# Design review: a minibinder against a Caudovirales tail fiber assembly protein

The target was the Caudovirales tail fiber assembly protein from Morganellaceae.

Target sequence: MPPIGKILSSGEDGLPCWEDPPPPTKEELISIAEIQRKQFISLANKEITPLADAVELDIATDEETLLFKEWKKYRVMLNRVDTSKAPGIDWPIQPLS

Starting binder sequence: SIKEILEKRLRRTIKAAFITYKRIEELKKQGKDKGSDEYYNNLQTYLKLYLAIQALKKLIKEQ

Modelled complex:
């Protein structure tokens, strides 16, 4: 409950009595969004690599070809995300895999 | 009661948030607020806990 070290109400220990931790700063929210975008892009790269190989070799199924295009679209949209809008980011929808 | 269960969970969640907040402030003092996995993991955890606190407060108020 207390801010640091679980500080009780103000009348008991001389510290502020409010019991809530402070909200994350805008800079902290942007940092979180940047890391999340990097993680989503890393996942997209992992999904794209084998699909790209199958398409390049002309052995991709119709389903693999569709999924390849969906993951590439997702990666394009991720690179366009403006993280300075955190926390109100409309993340692109991740393809089913 | 449901309200008492939610209040107990709220107190635990606030405690975890302050522990995480303190760790973040320690890492900032050490200059580890850039390029540190520990810093970013704690920051993500703090955001999740902060949002959970807001949600629990709303649910308690609605009881």
């Amino acid at each position: 409950m207390p801010p640091i070290g679980k500080i009780l109400s103000s009348g008991e220990d001389g510290l502020p009595c409010w019991e809530d931790p402070p909200p994350p700063t805008k800079e902290e929210l942007i940092s979180i969004a940047e890391i999340q975008r990097k993680q989503f892009i890393s996942l997209a790269n992992k999904e794209i690599t084998p699909l790209a190989d199958a398409v390049e070799l002309d052995i991709a199924t119709d389903e693999e070809t569709l999924l390849f295009k969906e993951w590439k679209k997702y990666r394009v949209m991720l690179n366009r995300v403006d993280t300075s809008k955190a926390p109100g980011i409309d993340w692109p929808i991740q393809p089913l895999s | 009661s449901i309200k008492e269960i939610l209040e107990k969970r709220l107190r635990r969640t606030i405690k975890a948030a302050f522990i995480t907040y303190k760790r973040i402030e320690e890492l900032k003092k050490q200059g580890k607020d850039k390029g540190s996995d520990e810093y970013y993991n704690n920051l993500q955890t703090y955001l999740k806990l902060y949002l959970a606190i807001q949600a629990l407060k709303k649910l308690i108020k609605e009881q």

All structures and effects on binding were computed predictions, not measurements.

## Contacts with the target's helix and proline stretch

In trial 1, the L43H variant's predicted engagement with the target faded sharply. Leu43, on binder helix 2, had rested against target Glu28 and Ile32, and the variant could not be placed reliably. A polar imidazole was probably a poor substitute for an aliphatic side chain beside Ile32.

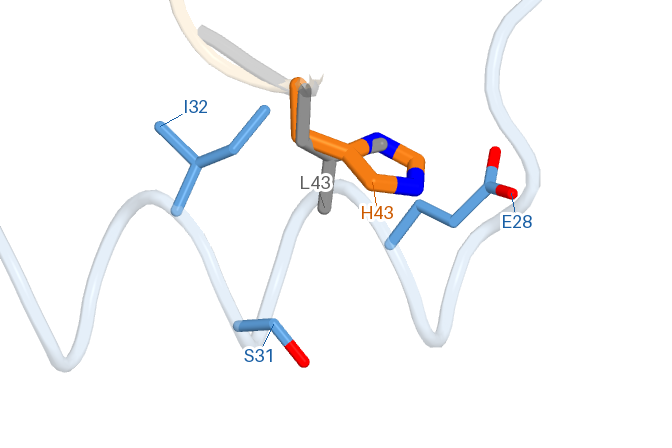
L43H overlaid on the parent pose, with the old side chain gray, the new one orange and target Glu28, Ser31 and Ile32 blue. Here and below, any dashes link polar atoms that lie close in one sampled model; some don't hold up in repeat predictions, and the text doesn't count them.

Trial 2's variant, Y21W/K28E/Y40L, was predicted to bind far less tightly than the parent sequence. Binder Tyr21 had touched target Pro22, Lys28 had formed a salt bridge with target Glu28, and Tyr40 had met target Ile35. No dependable binding mode remained. Charge repulsion from K28E was a plausible cause, but that change was not isolated.

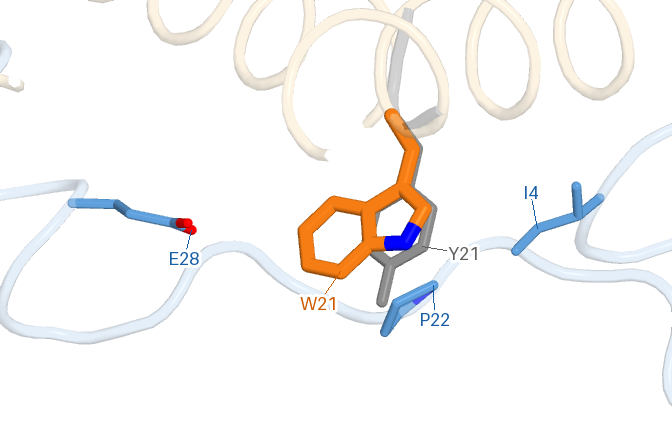
Y21W overlaid on the parent pose, with target Ile4, Pro22 and Glu28.

When trial 3 put A17S/Y21F/Y50Q into the binder, predicted affinity fell steeply. Binder Ala17, Tyr21 and Tyr50 had together covered the target's prolines from Pro21 to Pro24, and the variant had no convincing placement. Serine and glutamine may have suited those nonpolar rings poorly, although the three effects could not be separated.

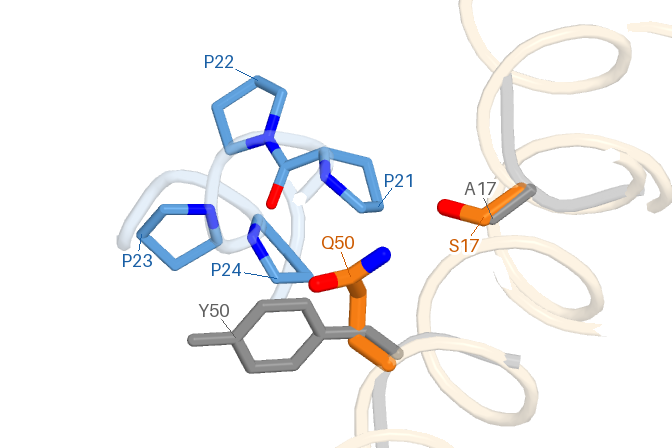
Y50Q and A17S overlaid on the parent pose, with target Pro21 to Pro24.

## Binder helix 2 and the margins of helix 1

K22I, in trial 4, was predicted to leave complex formation unaffected. Neither lysine nor isoleucine at this helix 1 position kept a consistent hold on the target, so the added hydrophobic surface apparently found no partner. Lys22 stayed.

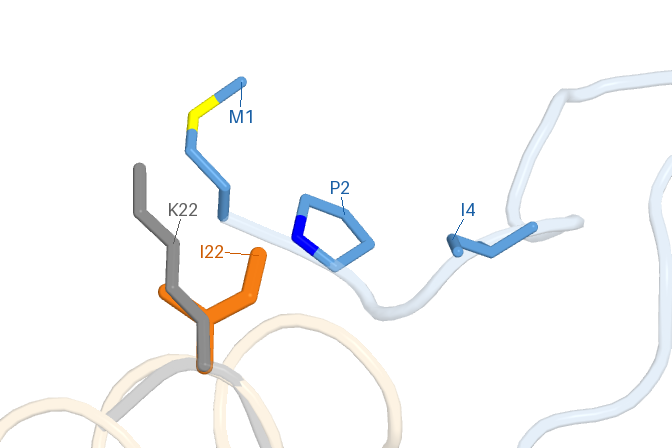
K22I with target Met1, Pro2 and Ile4.

With Y40F in trial 5, computed binding stayed put. Phenylalanine leaned on target Ile35 as tyrosine had, and binder Tyr46 picked up packing against target Pro22. The hydroxyl at position 40 therefore seemed dispensable. The change was not kept.

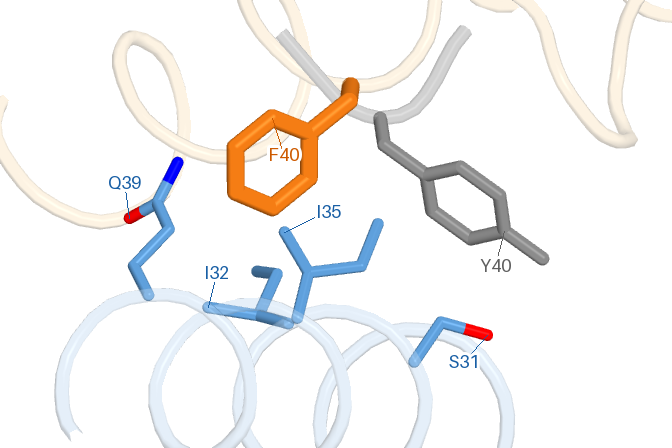
Y40F with target Ser31, Ile32, Ile35 and Gln39.

In trial 6, the Y50L variant's modelled engagement weakened. Binder Tyr50 had spanned target Pro22, Pro23 and Pro24, whereas leucine met Pro21 and Pro24. The binder shifted, its Tyr46 losing target Pro24 and its Leu47 losing target Leu29. Aromatic faces stack well on proline rings, and that stacking may have kept helix 2 aligned.

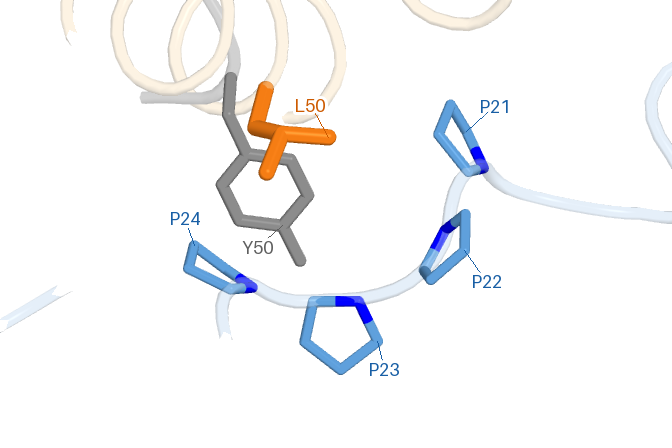
Y50L with target Pro21 to Pro24.

Trial 7's variant, R11G, was expected to bind about as tightly as the parent sequence. Neither residue at this helix 1 position made lasting contact with the target, which may explain why losing the whole side chain mattered so little. Arg11 was retained.

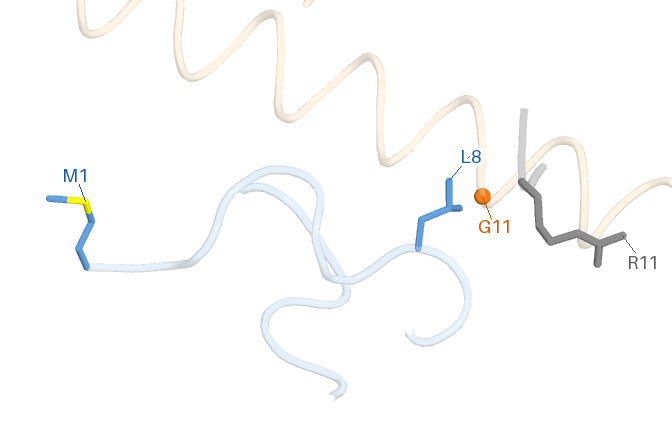
R11G with target Met1 and Leu8.

When trial 8 introduced K15L/I24F/Y39R, computed affinity dropped a long way. Binder Lys15 and Ile24 had lacked stable target partners, and Tyr39 had only grazed target Glu28, yet no reliable complex emerged. The contacts did not explain the loss.

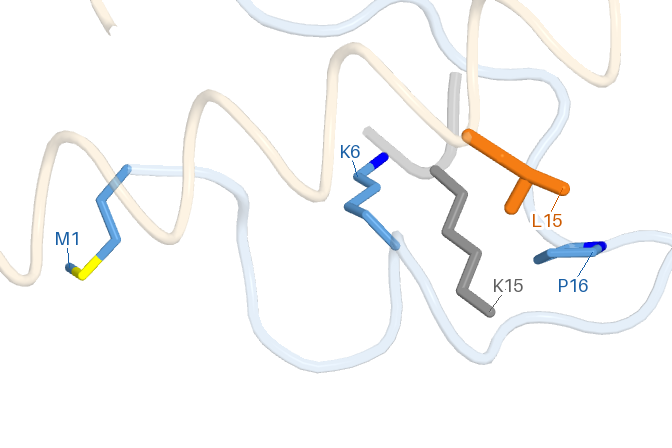
K15L with target Met1, Lys6 and Pro16.

Y40D, in trial 9, was predicted to favor complex formation. Aspartate still lay against target Ile35. Elsewhere, binder Lys34 gained a salt bridge with target Glu34, binder Gln44 reached Ile35, and binder Ile14 met target Trp18. Since phenylalanine had been neutral, replacing the ring with a short, charged group may have let nearby residues settle closer. This variant became the parent sequence.

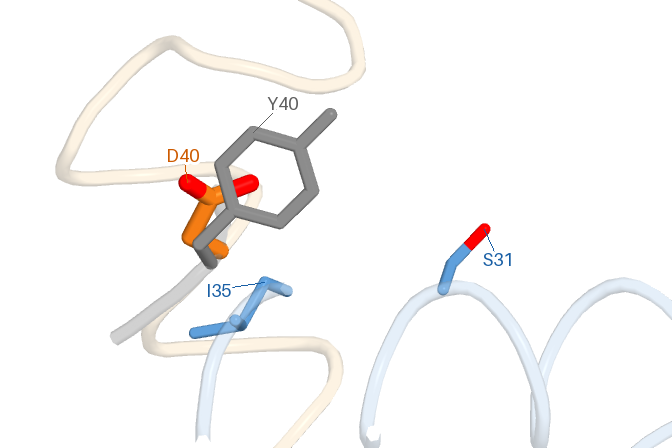
Y40D with target Ser31 and Ile35.

## Side chains around the target's loop

With I14Y/K28W/I53F in trial 10, predicted binding went down. Binder position 14 traded target Trp18 for Pro21 and a hydrogen bond to the Glu19 backbone. Binder position 28 lost its marginal contact with target Glu28, while Phe53 touched target Asp20 in addition to Pro21. The binder moved, and its Phe18 came off Pro21. The larger rings may have crowded the loop, but no single change could be blamed.

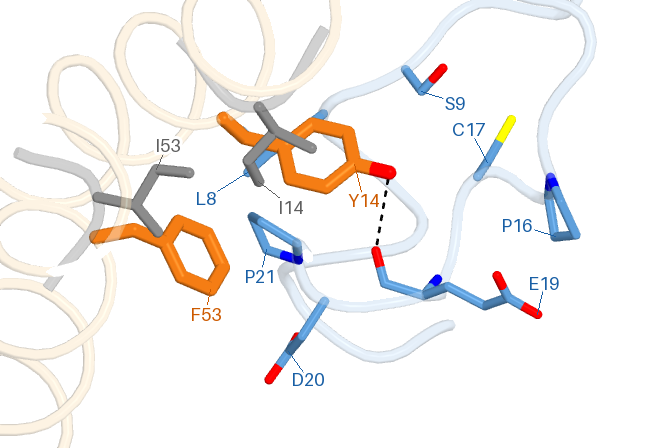
I14Y and I53F with target residues including Glu19, Asp20 and Pro21.

In trial 11, the Y21R variant's predicted engagement intensified. Tyr21, on binder helix 1, had lain against target Met1, Ile4 and Pro22. Arginine instead formed a salt bridge with target Glu28, and binder Ile14 let go of target Trp18. Pairing a long cationic side chain with that carboxylate apparently outweighed the lost packing. Y21R joined Y40D in the parent sequence.

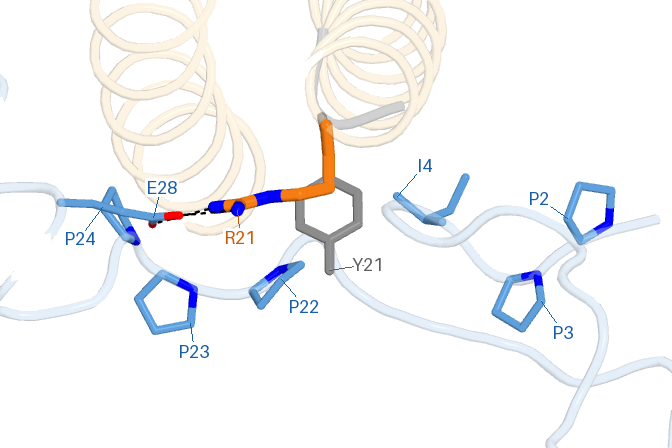
Y21R with target residues including Ile4, Pro22 and Glu28.

Trial 12's variant, F18W/L43I/Y50W, was modelled as binding more tightly than the parent sequence. Binder Trp18 kept phenylalanine's contacts with target Glu19, Asp20 and Pro21, exchanged Ile7 for Pro16 and Pro22, and hydrogen-bonded to the Glu19 backbone. Binder Ile43 still met target Glu28 and Ile32, and Trp50 still covered Pro22 to Pro24. Binder Leu47 gained target Pro24, while Gln44 gained target Ile32 but lost a hydrogen bond to target Gln39.

Indole offers a broad face and a hydrogen bond donor, which plausibly suited this proline-rich loop, though the gain could only be credited to the set. All three changes were carried forward.

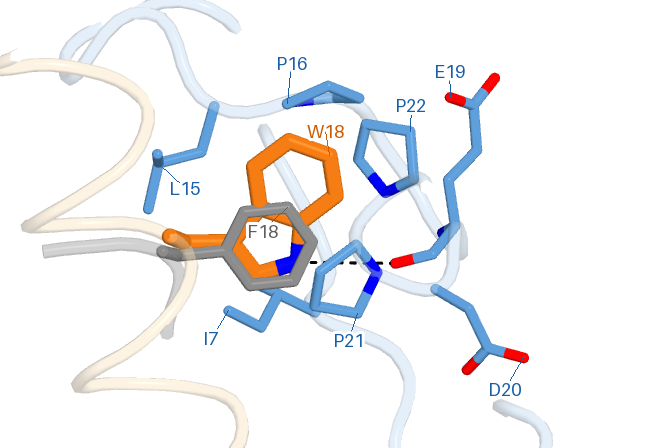
F18W with target residues including Pro16 and Glu19 to Pro22.

## The interface rim and the patch at target Leu29

When trial 13 put K15A into the binder, predicted affinity held. Lys15 had had no regular partner, whereas alanine touched target Trp18, and binder Arg11 reached target Cys17. These peripheral contacts seemed to add little, and the change was not adopted.

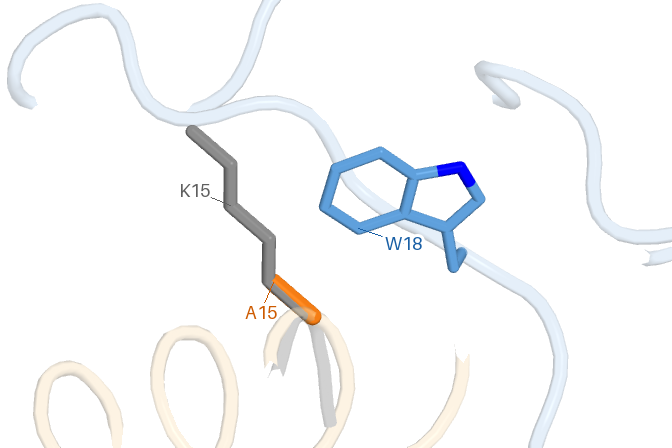
K15A with target Trp18, the parent binder overlaid on the new pose.

L47F, in trial 14, was predicted to disfavor complex formation. Phenylalanine on helix 2 met the same target residues as leucine, namely Pro24, Leu29 and Ile32, so the contacts alone gave no explanation. The bulkier, flat ring may have fitted less well where the target's loop met its helix.

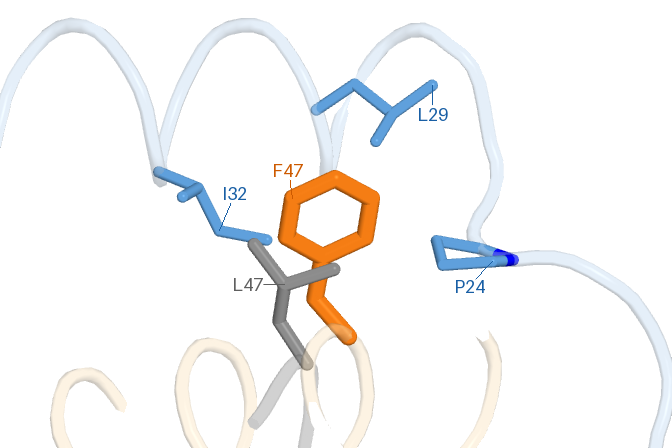
L47F with target Pro24, Leu29 and Ile32.

With K57H in trial 15, computed binding stayed level. The salt bridge from binder Lys57 to target Asp20 gave way to a hydrogen bond and packing with the same residue, while binder Trp18 lost its packing against target Glu19. One polar interaction apparently stood in for another, and Lys57 remained.

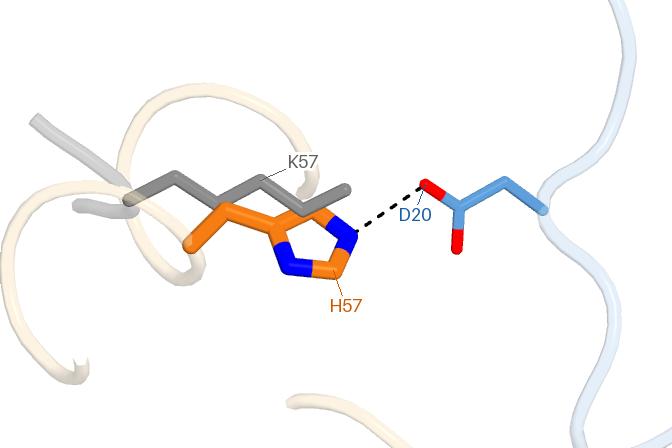
K57H with target Asp20.

In trial 16, the K22N variant's predicted engagement remained steady. Lysine had only brushed target Asp13, while asparagine rested against target Pro3 and Ile4. Together with K22I, this suggested that binder position 22 contributed little. The change was not kept.

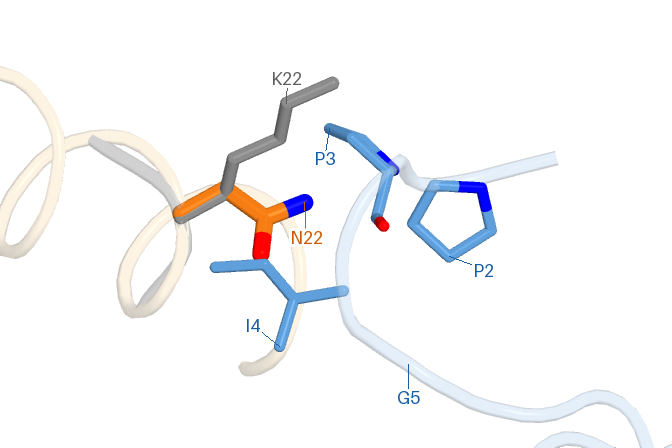
K22N with target Pro2 to Gly5, the parent binder overlaid on the new pose.

## The whole interface

The best design came from trial 12 and carried F18W/Y21R/Y40D/L43I/Y50W. Its predicted binding was far better than that of the starting design, and its interface was modelled with confidence.

Final binder sequence: SIKEILEKRLRRTIKAAWITRKRIEELKKQGKDKGSDEYDNNIQTYLKLWLAIQALKKLIKEQ

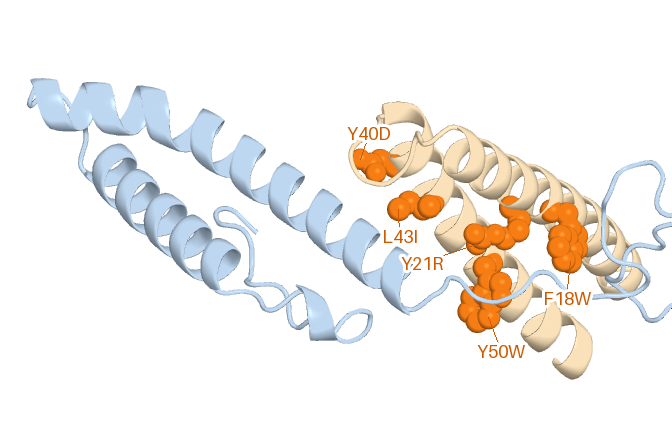
The final complex, with the target pale blue, the binder pale orange and side chains that differ from the start as orange spheres.

The predictions favored broad aromatic cover for the target's Pro21 to Pro24 stretch. In the best design this came from binder Trp18, Tyr46 and Trp50, the first two also hydrogen-bonding to the target backbone. Binder Ile14, Ala17 and Ile53 added aliphatic packing around Pro21.

Along the target's helix, they favored branched aliphatic residues at binder positions 43 and 47 against Ile32, and aspartate over an aromatic ring at position 40 beside Ile35. They also favored partners for the target's acids: binder Arg21 for Glu28, Lys34 for Glu34, and lysine or histidine at 57 for Asp20. Binder positions 11, 15 and 22 tolerated the single changes tried, without gain.

The single changes to avoid, on these predictions, were histidine at 43, phenylalanine at 47 and leucine at 50. Polar replacements over the prolines, an acid at binder position 28 and extra bulk at 14 and 53 were also suspect, but were tested only in combinations.